# Nanobody variants against a VapC family toxin

The target is a type II toxin-antitoxin system VapC family toxin from Mesorhizobium.

Target sequence: MYLLDTSIVSDVQRRLPKPTAWLASVDPASINLSVITLGEIERGSPSCTRSIPERGMRLDLWLRELRRDNADRILAVTEDVALSWGRISAGRTRGSADMLIAATAVVHDLILVTRNVADFDETGVTVLNPWTI

Starting nanobody, numbered sequentially along the chain: DVQLVESGGGLVQPGGSLRLSCAASGFTFSTFVMGWFRQAPGKEREFIGAITPKRNKAFYAVSEKGRFTISRDNSKNTLYLQMNSLRPEDTAVYYCAANEKLYVGGDSFDYWGQGTLVTVSS

Co-folded model of the target and the binder:
């Protein structure tokens, strides 16, 4: 079972070859997303819409389809996830979104799929970079 | 001293099966990500797959089509590669590799065995 990092979701949205091929090679039912990833994509949409309205509308539609197609595998920040996030983040200067995603992977015993494997050192999360397989 | 020693290679007919073993010593085997690679003559080393220590979960290269199965036995400090439906293009030297970090990817391995030759031929 996998949890996609926001960077990998973005790579797939952009149809980059290796992440797209990897995603096609695994069972769709084994793929999970964090609510944090949805929030990160949504955060980018208003700025894009103001600057390039057509692209912003395509991003909004793509996000709607992503949510629909993965509805039963979108994982919330629960109390357990928040506590794990606090433990992982202690004494570290890493981004809150990345660590919330890592905490989600720890709690649900998932493999975190990311391009930035070193960002998750010492979190206890097993990471996979689809660009290197 | 980290040591990885592959065995089980040899000559096998097309369509046959072969099980490779990798005996590990000099480190805490149960905490390492273990992997298999191969290198055919004149080609670059190719990632086959890796297996995690925590969940014993195997991950395979995108090009892998389900003919190979990676497993590990932490009580025997041994990594395995079960190869089925072998084809002549599977002829290669097969390498065992190890990585202490929890990375599953072809460029993350620090320790390597000497390799074992598998020849698939009539």
């Amino acid at each position: 079972m996998y949890l996609l990092d926001t960077s990998i979701v973005s790579d797939v949205q952009r149809r980059l070859p290796k992440p797209t091929a990897w995603l096609a090679s695994v069972d769709p039912a084994s793929i999970n997303l964090s609510v944090i990833t949805l929030g990160e994509i949504e955060r980018g949409s208003p700025s894009c819409t103001r600057s390039i309205p057509e692209r912003g509308m395509r991003l909004d539609l793509w996000l709607r389809e992503l949510r629909r197609d993965n509805a039963d595998r979108i994982l919330a920040v629960t109390e357990d996830v928040a506590l794990s996030w606090g433990r992982i983040s202690a004494g570290r200067t890493r981004g809150s979104a990345d660590m919330l995603i890592a905490a989600t992977a720890v709690v649900h015993d998932l493999i975190l799929v990311t391009r930035n494997v070193a960002d998750f050192d010492e979190t206890g999360v097993t990471v996979l970079n689809p660009w290197t397989i | 001293d980290v040591q990885l020693v592959e065995s089980g290679g040899g000559l096998v007919q097309p369509g046959g099966s072969l099980r490779l073993s990798c005996a590990a010593s000099g480190f805490t085997f149960s905490t390492f990500v273990m992997g298999w690679f191969r290198q055919a003559p004149g080609k670059e080393r190719e990632f086959i797959g890796a297996i995690t220590p925590k969940r014993n979960k195997a991950f395979y290269a995108v090009s892998e089509k389900g003919r190979f199965t990676i497993s590990r036995d932490n009580s025997k400090n041994t990594l395995y590669l079960q190869m089925n439906s072998l084809r002549p293009e599977d002829t290669a030297v097969y390498y065992c590799a190890a990585n202490e970090k929890l990375y599953v990817g072809g460029d993350s391995f620090d320790y390597w065995g000497q390799g074992t030759l598998v020849t698939v031929s009539s």

All structures, and every rise or fall in binding, are computed predictions with no measurement to confirm them.

## The CDR3 and CDR2 loops

What does p.Gly106Val, in the binder's CDR3, do to the starting design?

Prediction: The variant underperforms in silico. Valine restricts a backbone that glycine leaves flexible, but neither design can be placed reliably on the target, so contacts cannot explain the result.

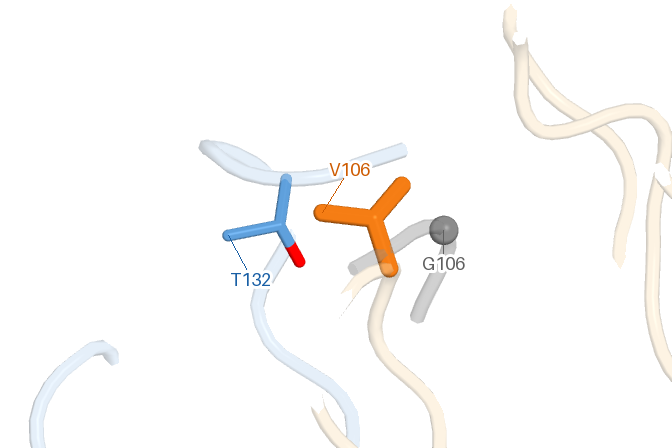
The p.Gly106Val swap near target Thr132, with the old side chain gray, the new one orange and target residues blue. Only one of the repeated predictions is pictured each time, with dashes for its possible hydrogen bonds; only those that persist from model to model count as bonds in the text.

How does p.Phe59Tyr, in CDR2, compare with the start?

Prediction: Predicted affinity decreases. The swap adds a hydroxyl to the ring, but with the binding geometry unresolved, the cause remains open.

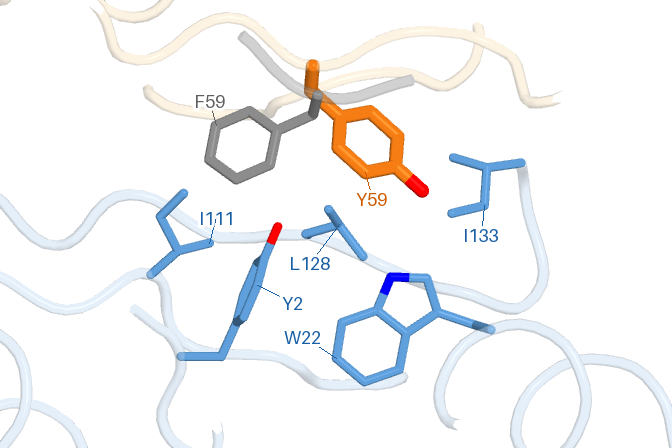
The p.Phe59Tyr swap among target Tyr2, Trp22, Ile111, Leu128 and Ile133.

What follows from p.Tyr103Leu in CDR3?

Prediction: It underperforms the start in silico. Leucine gives up tyrosine's ring and hydrogen-bonding hydroxyl, though no dependable model of the complex shows which matters.

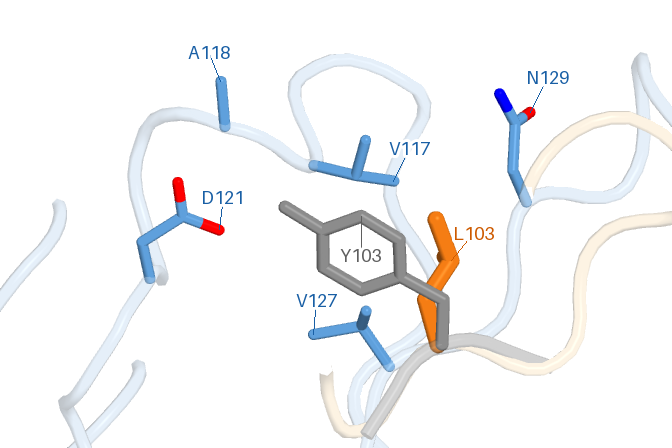
The p.Tyr103Leu swap near target Val117, Asp121 and Val127.

What if p.Asp107Ala removes a negative charge from CDR3?

Prediction: Predicted affinity decreases. The binder's placement is uncertain before and after, so no particular contact can be blamed.

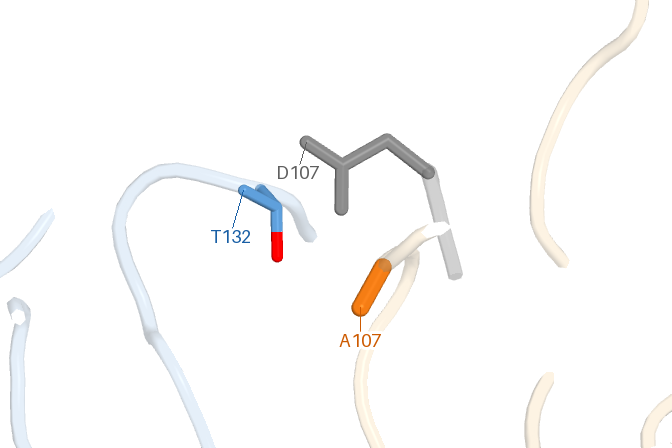
The p.Asp107Ala swap near target Thr132.

How does CDR3 respond to p.Gly106Thr/p.Asp107Thr?

Prediction: The pair underperforms in silico. Branched, polar threonines replace a flexible residue and a charged one, with no trustworthy contacts to interpret. The start remains the working design.

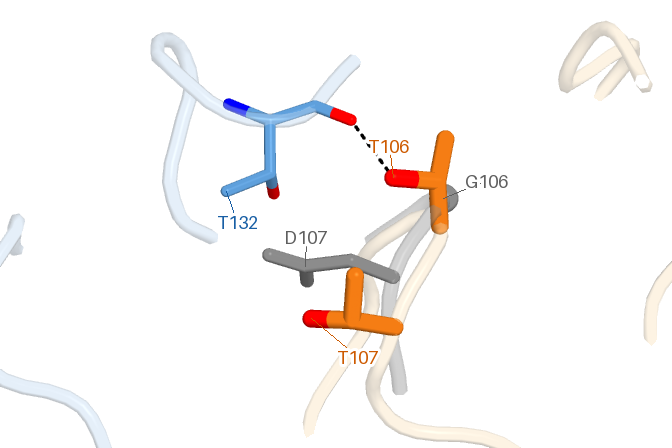
The p.Gly106Thr/p.Asp107Thr swaps near target Thr132.

What happens when p.Lys57Ser/p.Gly105Asn alters CDR2 and CDR3 together?

Prediction: The modelled interface improves, and the binder now takes a well-defined position. Its Ser57 hydrogen-bonds to the backbone of target Asp109 and rests against Ile111. Its Asn105 lies against target Asn129, hydrogen-bonding to that residue's backbone and to Thr132. Short polar side chains seem to suit these backbone groups, although neither swap can be credited alone. Both enter the working design.

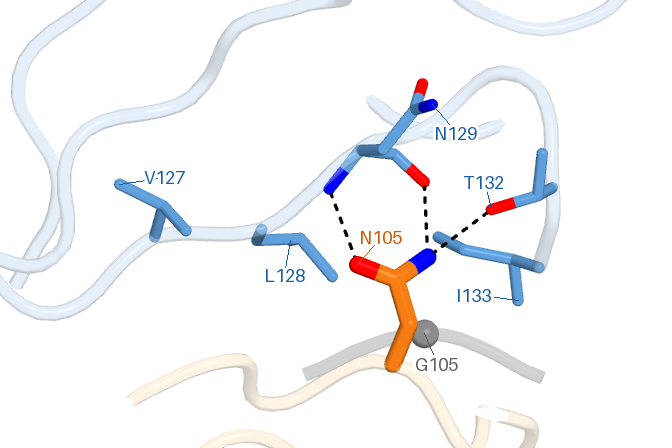
The p.Gly105Asn swap beside target Leu128, Asn129 and Thr132.

## Around the target strand from Thr126 to Leu128

What is the effect of p.Thr52Glu in CDR2?

Prediction: Predicted affinity decreases sharply. Binder Thr52 sits against target Ile111 and Thr126, whereas the glutamate variant has no reliable placement. A longer, charged side chain probably fits this partly nonpolar spot poorly, and Thr52 stays.

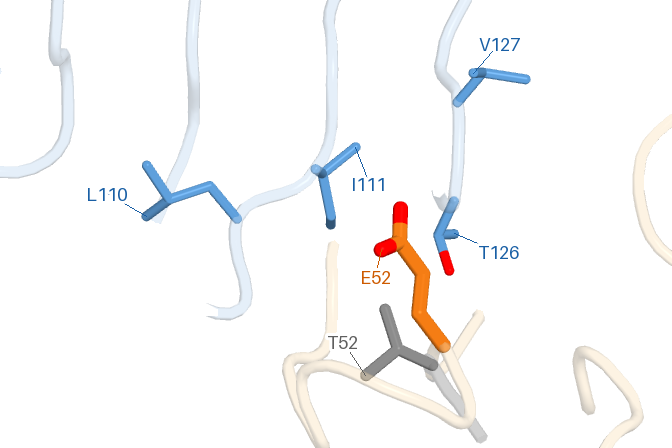
The p.Thr52Glu variant laid onto the earlier design's pose, near target Leu110, Ile111 and Thr126.

How does p.Tyr103Arg, in CDR3, fare?

Prediction: It outperforms the working design in silico by a wide margin. Binder Tyr103 leans on target Val117 and Val127 and hydrogen-bonds to Asp121. Arginine keeps the valine contacts and forms a salt bridge with Asp121. Its nonpolar stem and positive tip appear to match this mixed patch, which would also explain the earlier result for leucine, which has nothing to offer an aspartate. Arg103 is carried forward.

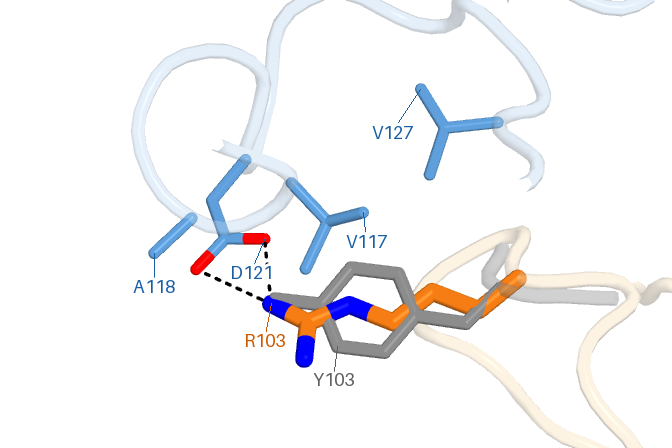
The p.Tyr103Arg swap beside target Val117, Ala118, Asp121 and Val127.

What does p.Ser108Ala do, further along CDR3?

Prediction: Predicted affinity is essentially unchanged. Neither serine nor alanine makes lasting contact with the target, so the hydroxyl seems to matter little. The working design keeps Ser108.

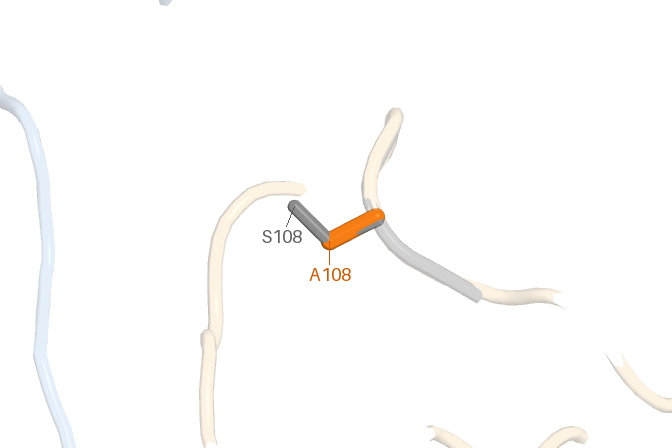
The p.Ser108Ala swap, with no target residue close enough to draw.

What comes of enlarging a CDR3 side chain with p.Val104Ile?

Prediction: The modelled interface deteriorates. Binder Val104 nestles against target Ile111 and Leu128, and its backbone hydrogen-bonds to that of Val127. Isoleucine retains all this and also reaches Thr126, so no lost contact explains the result. The extra bulk may crowd the site, and Val104 stays.

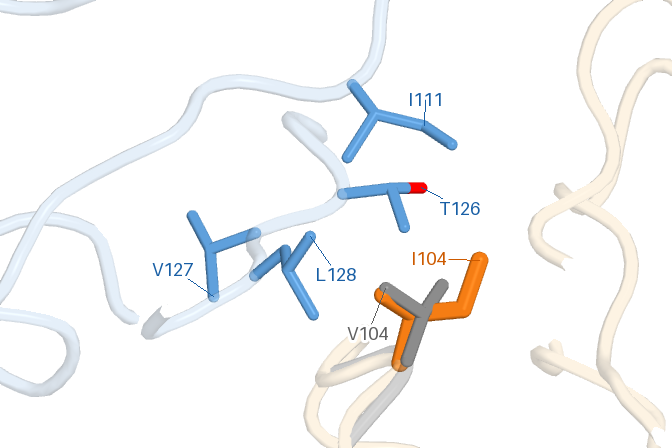
The p.Val104Ile swap against target Ile111, Thr126, Val127 and Leu128.

## CDR2 and its CDR3 neighbours

What does the charge reversal p.Arg55Asp do in CDR2?

Prediction: The variant underperforms badly in silico. Binder Arg55 only grazes target Asp109, yet with aspartate the complex loses its defined arrangement. Repulsion between the neighbouring acids is a plausible cause, and the swap is dropped.

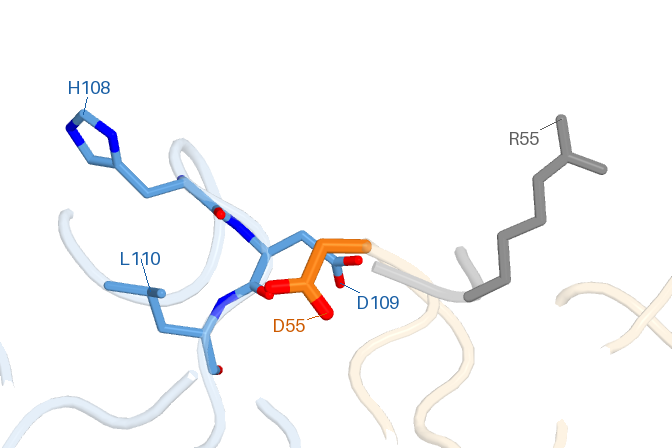
The p.Arg55Asp variant laid onto the earlier design's pose, near target His108, Asp109 and Leu110.

How does p.Phe59Leu/p.Val104Asp, spanning both loops, compare with the working design?

Prediction: Predicted affinity decreases steeply. Binder Phe59 lies against target Tyr2, Leu128 and Ile133, and binder Val104 against Ile111 and Leu128. After the swaps, no convincing binding position remains. Losing the ring, putting a charge on a hydrophobic surface, or both could be responsible, and neither swap is kept.

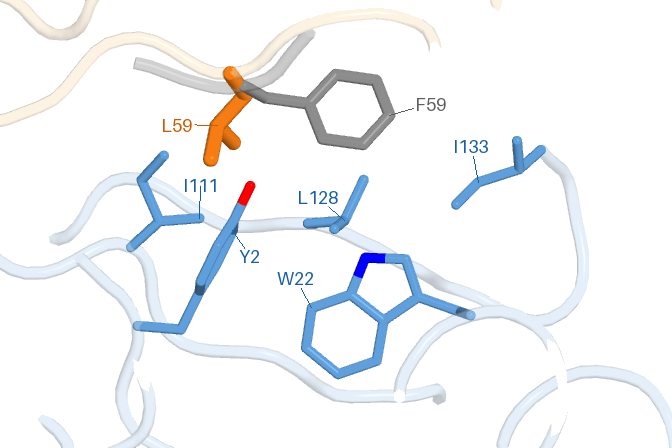
The p.Phe59Leu swap, with the variant laid onto the earlier design's pose, near target Tyr2, Leu128 and Ile133.

What results from p.Phe59Pro/p.Leu102Phe, in CDR2 and CDR3?

Prediction: The modelled interface deteriorates greatly. Binder Pro59 has no lasting target contact to replace those of the ring. Binder Leu102 covers target Gly124, Val125 and Thr126 and shares a backbone hydrogen bond with Val127, but Phe102 touches only Gly124.

The binder also shifts. Its Asn56 lets go of target Asp109, its Phe47 meets Leu128, and its Arg55 hydrogen-bonds to the backbone of His108 and Asp109. These gains apparently fail to compensate. The effects of the swaps cannot be separated, and both are discarded.

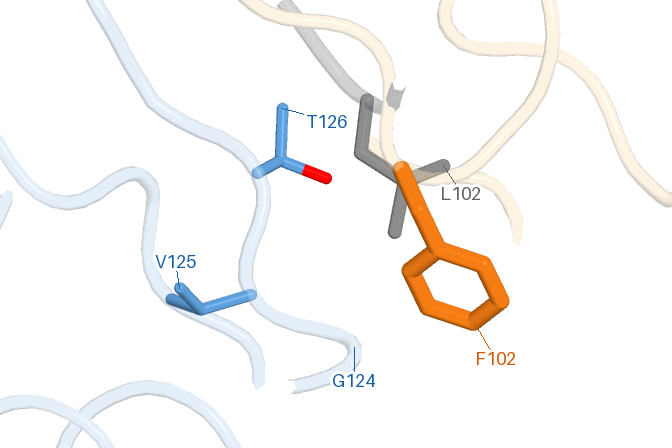
The p.Leu102Phe swap beside target Gly124, Val125 and Thr126.

What if p.Arg55Gly removes a CDR2 side chain altogether?

Prediction: Predicted affinity increases. Glycine, like arginine, merely brushes target Asp109, so the contacts do not explain the gain. It may let the loop turn more comfortably without introducing the negative charge that aspartate brings. Gly55 joins the working design.

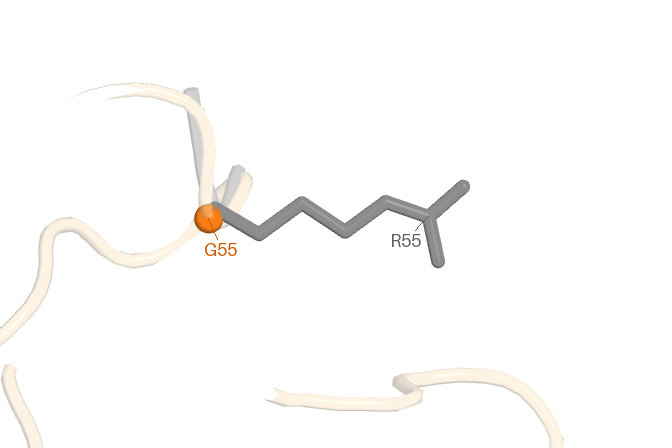
The p.Arg55Gly swap, with no target residue near enough to draw.

## CDR3 along target Gly124 to Thr132

How does p.Val104Ile fare with Gly55 in place?

Prediction: It again underperforms in silico. As before, isoleucine preserves valine's contacts with target Ile111, Leu128 and the Val127 backbone, and adds Thr126. Touching more of the target need not mean fitting it better, and Val104 is retained.

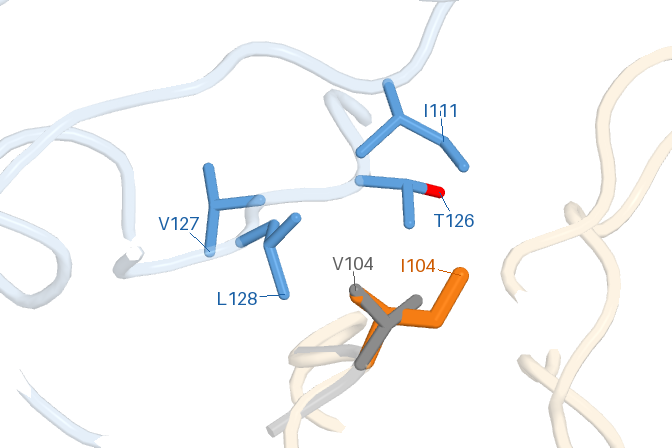
The p.Val104Ile swap among target Ile111, Thr126, Val127 and Leu128.

What happens when p.Asn105Glu exchanges an amide for an acid?

Prediction: There is a large decrease in predicted affinity. Glutamate keeps the hydrogen bond to the backbone of target Asn129, but loses the one to Thr132 and rests on Leu128 instead of Asn129. In CDR2, the Gly55 backbone gains a hydrogen bond to target Asp109 while Asn56 loses one. Glutamate is longer, charged and unable to donate a side-chain hydrogen bond, any of which could spoil the fit. Asn105 stays.

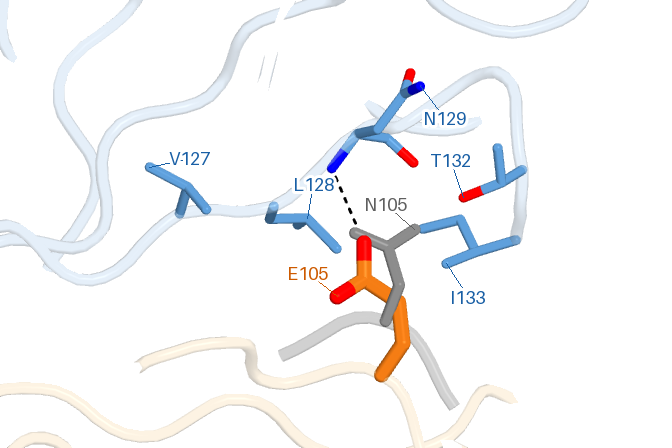
The p.Asn105Glu swap near target Leu128, Asn129 and Thr132.

What is the combined effect of p.Leu102Gly/p.Asn105Gln?

Prediction: The modelled interface deteriorates. Binder Gly102 keeps the backbone bond to target Val127 but gives up leucine's packing from Gly124 to Thr126. Binder Gln105 still bonds to Thr132 but no longer engages Asn129. Elsewhere, the backbones of binder Lys54 and Gly55 gain hydrogen bonds to target Asp109, Asn56 loses one, and binder Val104 parts from Ile111. Either swap could account for the decline, and neither is adopted.

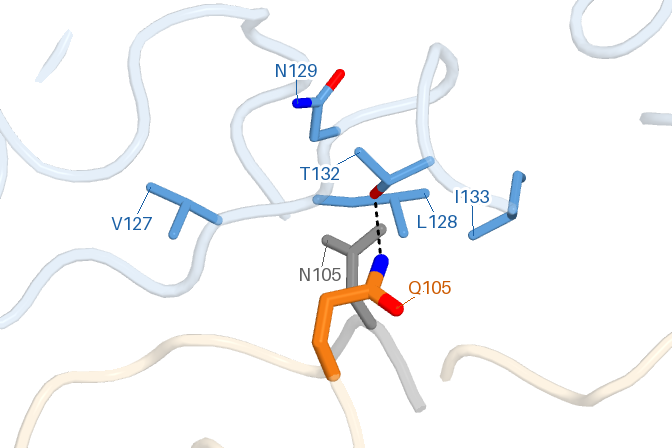
The p.Asn105Gln swap near target Leu128, Asn129 and Thr132.

What does p.Leu102Asn, a polar swap of similar size, do alone?

Prediction: The variant underperforms the working design in silico. Binder Asn102 keeps the backbone bond to target Val127 and adds a hydrogen bond to the Gly124 backbone, but leucine's packing disappears. Binder Val104 also loses touch with target Ile111, while the Gly55 backbone gains a bond to Asp109. Nonpolar coverage seems worth more here than the added hydrogen bonds, so Leu102 stays.

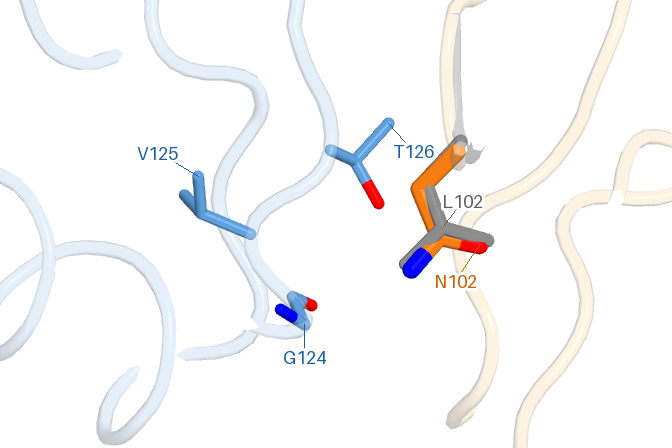
The p.Leu102Asn swap beside target Gly124, Val125 and Thr126.

## The whole interface

The best design overall carries p.Arg55Gly/p.Lys57Ser/p.Tyr103Arg/p.Gly105Asn. It far outperforms the start in silico, and its interface is modelled with confidence.

Final sequence: DVQLVESGGGLVQPGGSLRLSCAASGFTFSTFVMGWFRQAPGKEREFIGAITPKGNSAFYAVSEKGRFTISRDNSKNTLYLQMNSLRPEDTAVYYCAANEKLRVNGDSFDYWGQGTLVTVSS

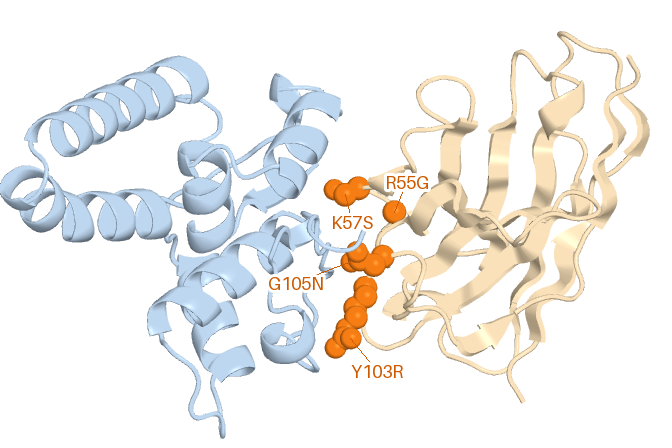
The final complex, with the target pale blue, the binder pale orange and side chains that differ from the start as orange spheres.

The predictions favor a CDR3 whose backbone pairs with target Val127 through binder positions 102 and 104. These suit closely fitting aliphatic side chains: leucine over target Gly124 to Thr126, and valine against Ile111 and Leu128. Between them, arginine at 103 combines packing with a salt bridge to target Asp121, while asparagine at 105 engages Asn129 and Thr132.

In CDR2, they favor compact polar residues, Thr52, Asn56 and Ser57, around target Asp109, with glycine at 55 and phenylalanine at 59 against target Leu128 and Ile133. In support, binder Lys54 rests on target Asp109, the Ala58 backbone bonds to target Tyr2, and framework Lys65 bonds to the backbone of target Ser25.

The predictions weigh most clearly against acidic residues at binder positions 52, 55 and 105. They also disfavor extra bulk at 104 and the tested replacements for Phe59 and Leu102. The swaps at 106 and 107, tried only on the starting design, give no reason to change those positions.